The target is a ribosomal protein L7/L12 C-terminal domain-containing protein.

Target sequence: MGKWFDQAREIERLQRENQRLLALVTQLKACLGEEGLGEEGLGEEVSNVDVFGVSAEERQLVAAGRKVEAIKAYRERTRTDLVTAKNAIDSIS

Starting binder sequence: SAHILRGVVVYLIRFYRNNEPRSAQRAINKIRRSLKLLPPGSNAAMILEMLLEDVQANKRKIKAARSERARQSIKDFLKRLIKFMREFAREN

This is the structural model for those sequences.
Amino acid sequence: MGKWFDQAREIERLQRENQRLLALVTQLKACLGEEGLGEEGLGEEVSNVDVFGVSAEERQLVAAGRKVEAIKAYRERTRTDLVTAKNAIDSIS
Amino acid sequence: SAHILRGVVVYLIRFYRNNEPRSAQRAINKIRRSLKLLPPGSNAAMILEMLLEDVQANKRKIKAARSERARQSIKDFLKRLIKFMREFAREN
């Protein structure tokens, strides 16, 4: 009987994971489309793929030394927990 | 400051050990009291506001938990949260 609530939470987790994976696939497809003319950009485009999806605003906050504000902005935008948001911001610090 | 944050960590550890709604509520109350002692907009206040939301969500998860796996998942998250808060308190 409680499996419906567990399924709902699992569905939400999978939906968030699917959104992240779709963003990654979209970035990879853009890299591959450009690479269809040459090899030069693939390495750099793949290296620039942001697995966590940190925004330009959040990157600017980190660059300004305002890391906690970046964590807060990421968390609010992505609806993630505090630890996940901290890990995301740490990945670009 | 660091003293205030360490006090919150004690309540998070109690929540982790007991893993029940009453200990979650005591942690919530401690976070709210601690927020009153911090400058608005400070790094510590911002972290505690986010922590409050996460602890409230985990209280709801405990009340809804129907399996040992669900309860263990809550404990695993709290362990990571406690580690983060201890590190943050040490730096501030």
């Amino acid at each position: 009987m409680g499996k419906w609530f567990d399924q709902a939470r699992e569905i939400e987790r999978l939906q968030r994971e699917n959104q992240r994976l779709l963003a990654l696939v979209t970035q990879l497809k853009a890299c591959l489309g450009e690479e269809g003319l040459g090899e030069e950009g693939l390495g750099e485009e793949v290296s620039n793929v942001d697995v966590f999806g940190v925004s330009a605003e959040e990157r600017q906050l980190v660059a300004a030394g305002r890391k906690v504000e970046a964590i807060k902005a990421y968390r609010e935008r992505t609806r993630t927990d505090l630890v996940t948001a901290k890990n995301a911001i740490d990945s670009i610090s | 400051s660091a003293h205030i944050l360490r006090g919150v960590v004690v309540y998070l550890i109690r929540f982790y050990r007991n893993n029940e709604p009453r200990s979650a509520q005591r942690a919530i109350n401690k976070i709210r009291r601690s927020l009153k002692l911090l400058p608005p907009g400070s790094n510590a206040a911002m972290i505690l506001e986010m922590l409050l939301e996460d602890v409230q969500a985990n209280k709801r998860k405990i009340k809804a938990a129907r399996s040992e796996r669900a309860r263990q998942s809550i404990k695993d998250f709290l362990k990571r949260l406690i580690k983060f808060m201890r590190e943050f308190a040490r730096e501030n």

All structures and changes in binding described here are predictions, and none has been measured.

## Positions 47 and 84

In the starting binder, which is the first baseline, I47 in helix 3 rests against the target's V68 and L82, while F84 in helix 4 lies on the target's L82 and K86. What happens with I47->M + F84->D?

Predicted binding is improved, and this mutant becomes the baseline. M47 keeps both contacts, while D84 touches only the target's K86. The binder's L51 and D54 now reach the target's L82, and its F77 reaches the target's V83. Removing the bulky ring may let the helices settle differently, though either substitution could be responsible.

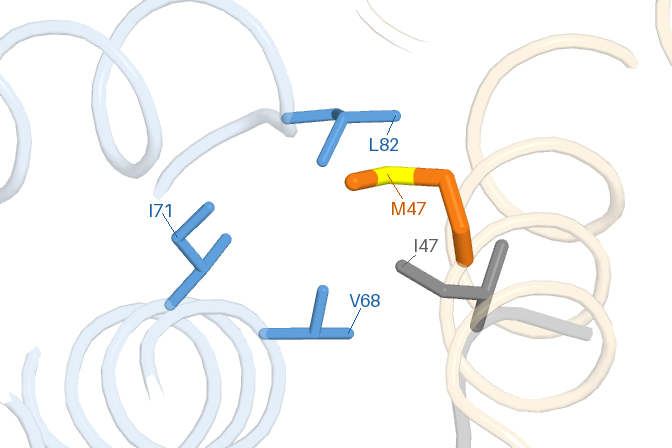
I47->M is shown near target V68, I71 and L82, with the old side chain gray, the new one orange and target residues blue. These views use one predicted model apiece and draw its polar contacts as dashes; some don't hold up in repeat predictions, and the text doesn't count them.

## Positions 54 and 84

The binder's D54, in helix 3, forms a salt bridge with target R75, touches target D81 and L82, and hydrogen-bonds to the L82 backbone. D84 meets target K86. How does D54->N + D84->S fare?

It is predicted to bind far worse and, like any mutant that falls behind, is dropped. No reliable bound arrangement emerges. Asparagine resembles aspartate in shape but lacks its charge, so losing the salt bridge is a plausible cause.

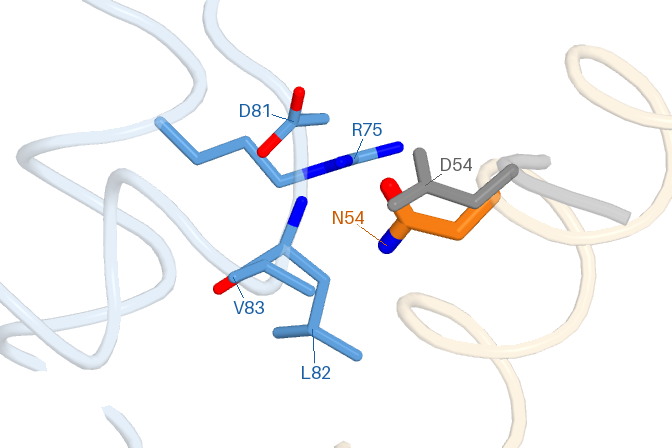
D54->N is overlaid on the baseline pose near target R75, D81, L82 and V83.

## Positions 81 and 87

In binder helix 4, L81 sits against target L82 and V83, and E87 pairs with target K86 while lying near the like-charged target D90. What does L81->M + E87->M do?

Predicted binding is sharply reduced. M81 only grazes target V83, M87 only grazes target K86, and the binder's D54 stops nestling against target L82. The loss of both hydrophobic packing and a salt bridge probably outweighs any relief from repulsion.

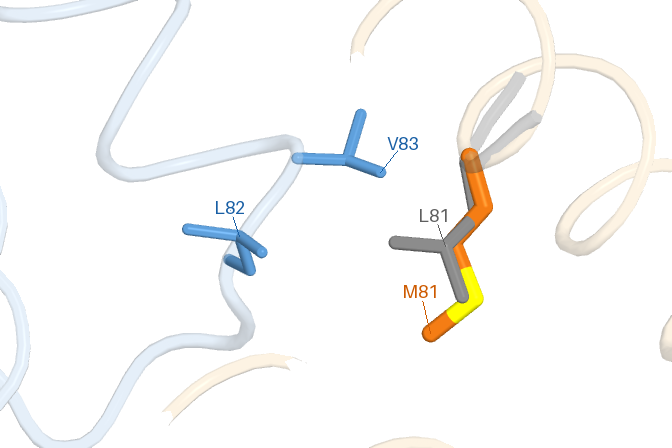
L81->M is shown beside target L82 and V83.

## Positions 43 and 80

The binder's N43, in helix 3, touches target V68, and R80, in helix 4, leans on target V83. Where does N43->Q + R80->M land?

It comes out far behind in the prediction. Q43 and M80 touch the same target residues as their predecessors, so the contacts do not explain the drop.

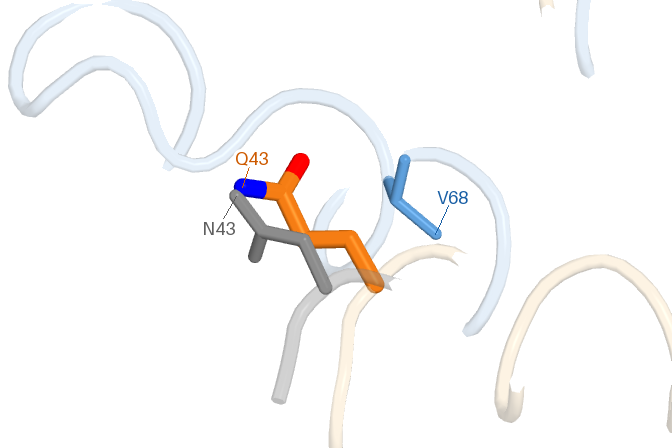
N43->Q is shown beside target V68.

## Positions 47 and 77

Binder M47 lies against target V68 and L82, and F77, in helix 4, covers target D81 and V83. What is the effect of M47->E + F77->M?

The pair is predicted to be strongly deleterious, and the binder's placement becomes uncertain. Glutamate brings a charge to a hydrophobic patch, where shedding water is likely to be costly. Losing the flat ring at 77 may add to the damage.

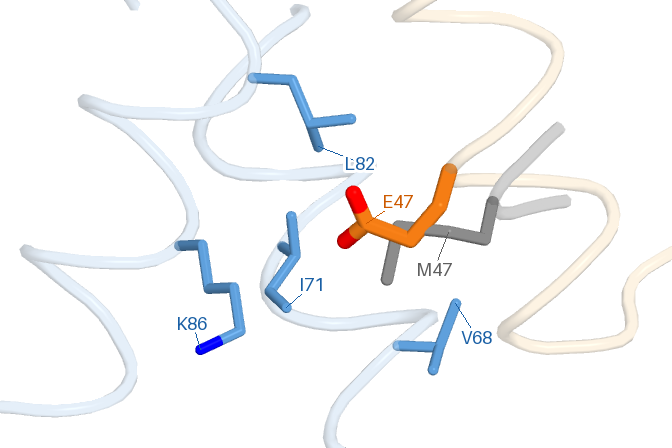
M47->E is overlaid on the baseline pose near target V68, I71, L82 and K86.

## Positions 47 and 88

Binder M47 touches target V68 and L82, and F88, in helix 4, also meets that V68. How do two tyrosines, M47->Y + F88->Y, compare with the baseline?

This mutant is a much poorer predicted binder, with no dependable docking. A rigid ring at 47 may crowd the patch, and a hydroxyl at 88 may be buried without a hydrogen-bond partner.

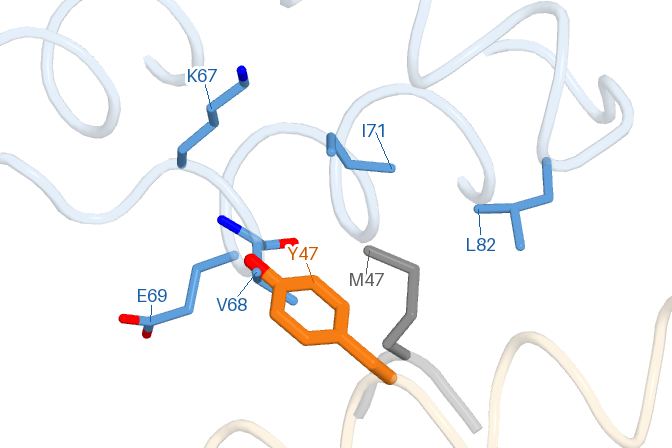
M47->Y is overlaid on the baseline pose near target V68, I71 and L82.

## Positions 54 and 77

Binder D54 holds target R75 and the backbone of target L82, while F77 rests on target D81 and V83. What follows from D54->G + F77->P?

Predicted binding is greatly reduced, and no clear complex forms in the model. Glycine removes the side chain behind both polar bonds, and proline removes the aromatic surface. Both also tend to destabilize helices, so the fold itself may suffer.

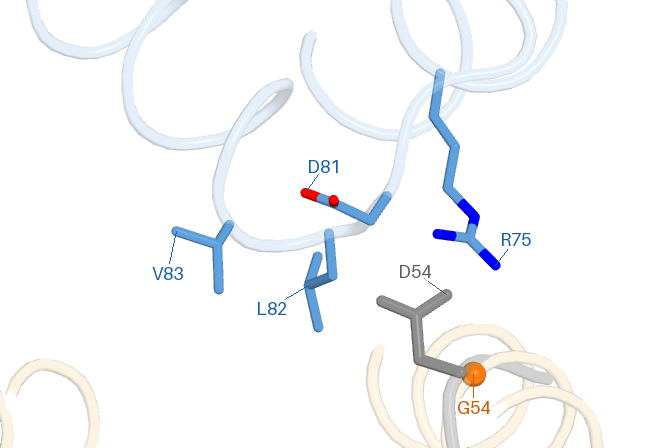
D54->G is overlaid on the baseline pose near target R75, D81 and L82.

## Positions 43 and 87

The binder's N43 contacts target V68, and its E87 forms a salt bridge with target K86. What does the prediction make of N43->H + E87->D?

The mutant falls far behind, and its position on the target is unresolved. Aspartate keeps the charge but may be too short for the lysine, while histidine may fit poorly where the smaller asparagine sat.

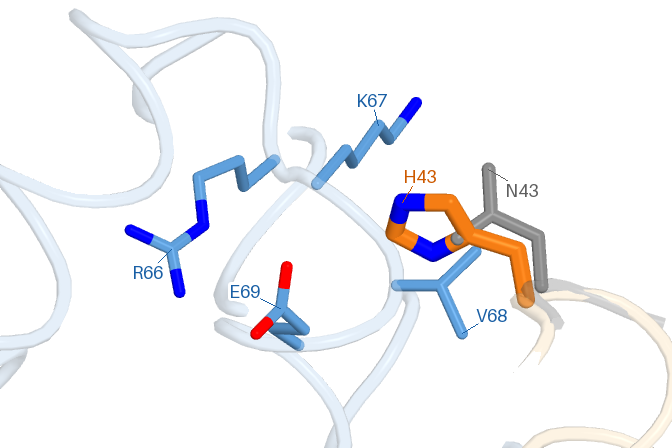
N43->H is overlaid on the baseline pose near target K67, V68 and E69.

## Positions 46 and 51

In binder helix 3, M46 lies across target V68 and E69, and L51 touches target L82. How does M46->Q + L51->F turn out?

It is predicted to bind much worse, without a trustworthy pose. Glutamine is about as long as methionine but polar, so it probably covers the valine less well. Phenylalanine may also be too large for position 51.

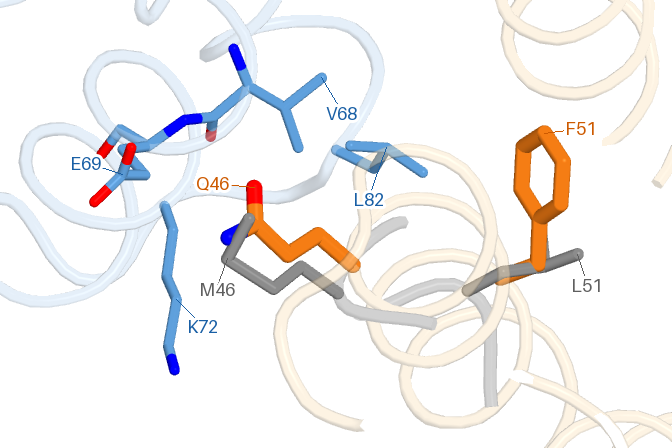
M46->Q + L51->F is overlaid on the baseline pose near target V68, E69, K72 and L82.

## Positions 51 and 87

Binder L51 meets target L82, and binder E87 pairs with target K86. What happens when L51->F + E87->L is applied?

Predicted binding is again heavily reduced, and the docking is uncertain. Leucine cannot form the salt bridge. L51->F appears in two poor mutants, which casts suspicion on it, although neither tests it alone.

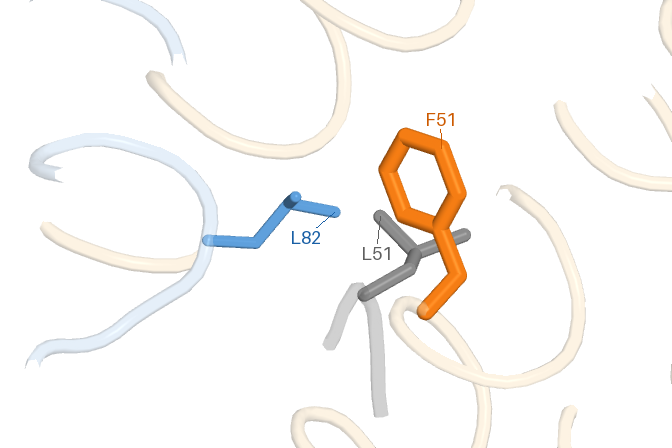
L51->F is shown beside target L82.

## Positions 53 and 77

The binder's E53, in helix 3, shares target R75 with D54 through its own salt bridge, and F77 contacts target D81 and V83. What comes of E53->M + F77->M?

These substitutions are predicted to be highly deleterious, leaving no well-defined complex. The arginine may need both acidic partners, or a flexible methionine may be a poor stand-in for the ring at 77.

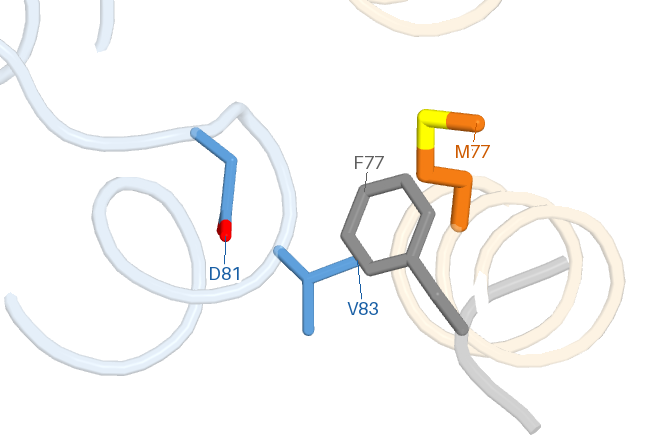
F77->M is overlaid on the baseline pose near target D81 and V83.

## Positions 47 and 84 revisited

Binder M47 touches target V68 and L82, and D84 lies against target K86. How does M47->I + D84->A, which restores the starting isoleucine, perform?

It comes out ahead in the prediction and becomes the baseline. I47 touches only target V68, and A84 just brushes target K86. Binder M46 gains a contact with target K72, E87 lies against target K86, and F88 trades target V68 for I71. Binder L51 and D54 lose their snug fit with target L82.

An acid at 84 thus appears unnecessary. Alanine favors helices and takes little room, which may let its neighbors fit better, though position 47 could also contribute.

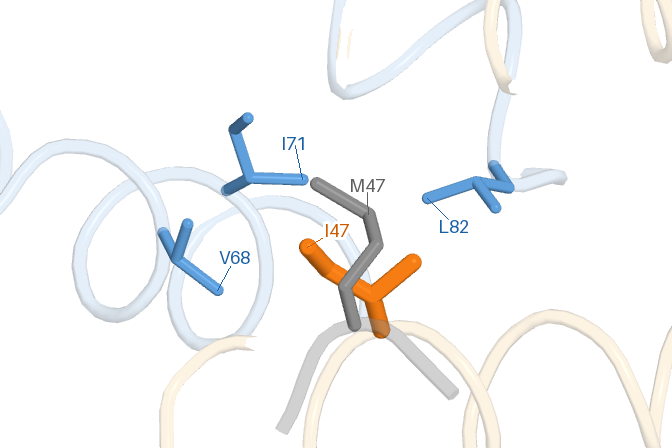
M47->I is shown beside target V68, I71 and L82.

## Positions 51 and 88

Binder L51 now only skims target L82, whereas F88 spans target I71, L82 and K86. What results from L51->A + F88->L?

The mutant is a far poorer predicted binder and cannot be placed reliably. Leucine probably cannot fill the space the ring occupied. L51 may also support the binder's own fold despite its faint target contact.

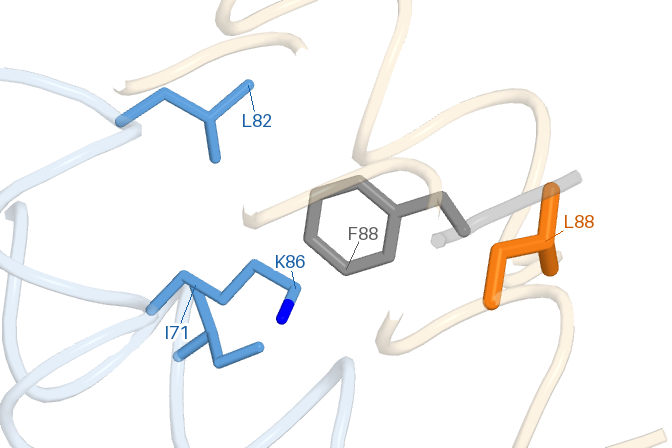
F88->L is overlaid on the baseline pose near target I71, L82 and K86.

## Positions 51 and 84

Both binder residues make only light contact, L51 with target L82 and A84 with target K86. What does L51->E + A84->L bring?

Predicted binding is much reduced, with no settled arrangement. A charge at 51 would sit beside the target's hydrophobic L82, and leucine returns bulk to 84. Either could disturb the fit.

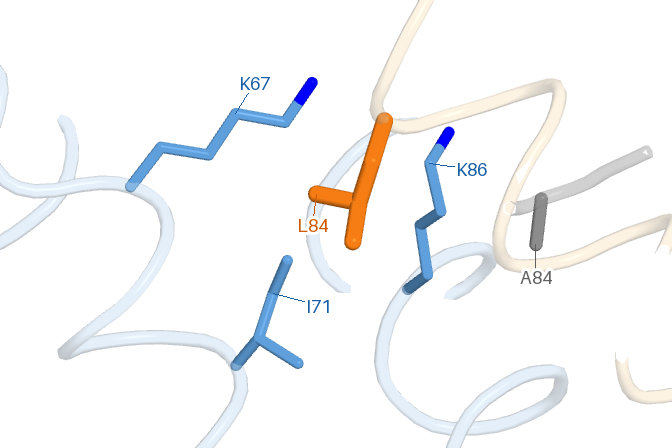
A84->L is overlaid on the baseline pose near target K67, I71 and K86.

## Positions 43 and 51

Binder N43 rests on target V68, and L51 lies at the edge of target L82. How does N43->M + L51->I compare?

It is predicted to bind far worse, and its pose is unclear. Both new residues are hydrophobic like their target neighbors, so the earlier contacts offer little explanation. Shape may matter, since isoleucine branches nearer the backbone than leucine.

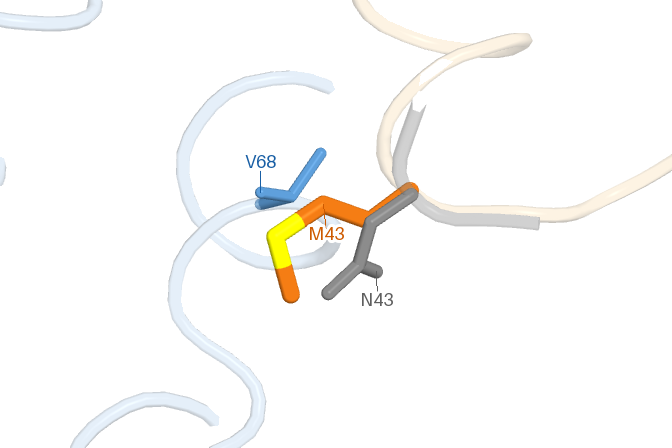
N43->M is overlaid on the baseline pose near target V68.

## Positions 80 and 84

Binder R80 leans against target V83, and A84 lightly meets target K86. Where does R80->H + A84->L leave the design?

It ends up far behind in the prediction. L84 reaches target L82, V83 and K86, but H80 keeps no stable hold on the target. Binder L81 loses target L82, and E87 no longer lies snugly along target K86. The larger leucine may gain contacts at its neighbors' expense, while histidine may lack arginine's reach.

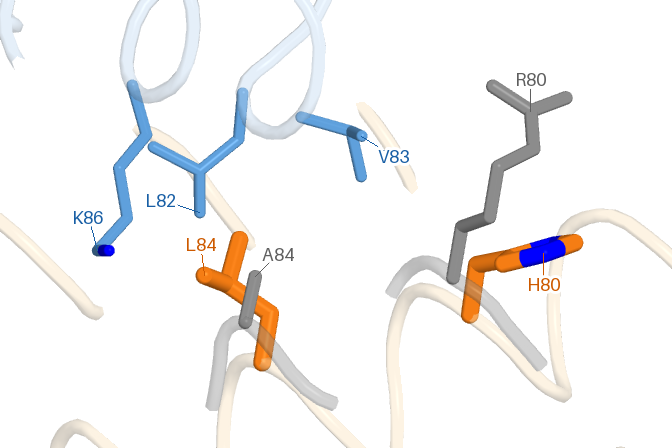
A84->L + R80->H is shown beside target L82, V83 and K86.

## Positions 47 and 80

Binder I47 contacts target V68, and R80 contacts target V83. What is the result of I47->Y + R80->I?

The combination is predicted to be severely deleterious, and no convincing complex appears. This agrees with the earlier tyrosine at 47, suggesting limited room, though shortening the side chain at 80 may also cost.

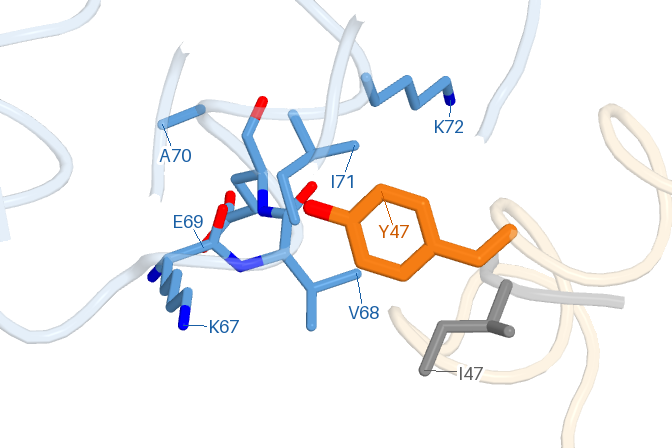
I47->Y is overlaid on the baseline pose near target V68, I71 and K72.

## Positions 46 and 84

Binder M46 stretches over target V68, E69 and K72, and A84 grazes target K86. What happens with M46->F + A84->E?

Predicted binding is greatly reduced, and the binder's location is uncertain. A rigid ring may not follow the surface as methionine does. Glutamate could in principle pair with the lysine, but may be too long for this spot.

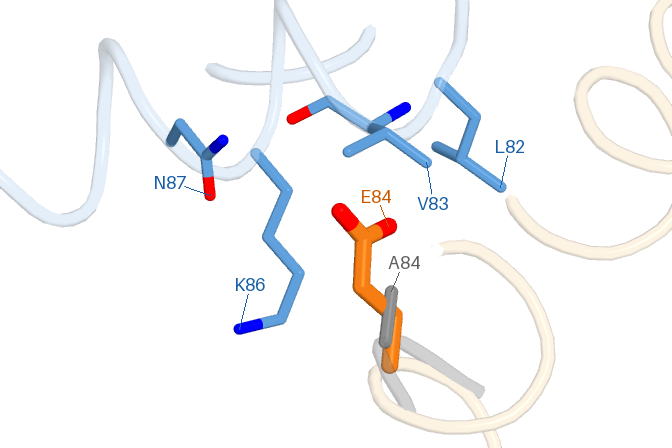
A84->E is overlaid on the baseline pose near target L82, V83 and K86.

## The best design and what the predictions favor

The best predicted binder is the mutant made by M47->I + D84->A: SAHILRGVVVYLIRFYRNNEPRSAQRAINKIRRSLKLLPPGSNAAMILEMLLEDVQANKRKIKAARSERARQSIKDFLKRLIKAMREFAREN

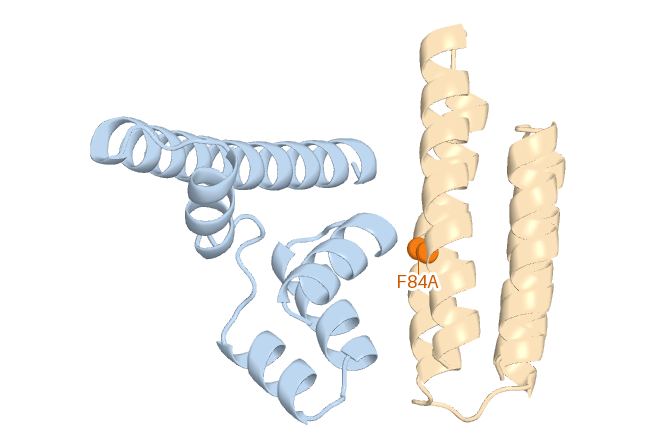
The whole final complex shows the target in pale blue and the binder in pale orange, with the side chain that differs from the start as orange spheres.

Because position 47 returns to isoleucine, this design differs from the start only by F84->A. It has a confidently modelled interface and is predicted to bind better, so that gain belongs to the alanine. Other preferences are less certain, since the substitutions come in pairs.

The predictions favor hydrophobic cover for the target's V68, I71, L82 and V83. On the binder, that means methionine at 46 and 50, isoleucine or methionine at 47, leucine at 51 and 81, and phenylalanine at 77 and 88. M50, which is never varied, touches the target's I71, K72, R75 and L82. Binder N43 and R80 are best retained beside the two target valines.

Around this patch, the predictions favor acids facing the target's basic residues: binder E53 and D54 for target R75, E87 for target K86, and the untested E91 for target K67. D54 also hydrogen-bonds to the backbone of target L82.

Binder position 84 does best with a small side chain, alanine above all. The predictions argue against bulk there, against charges or rings at 47 and 51, against glycine or proline in the contact helices, and against giving up the salt bridges.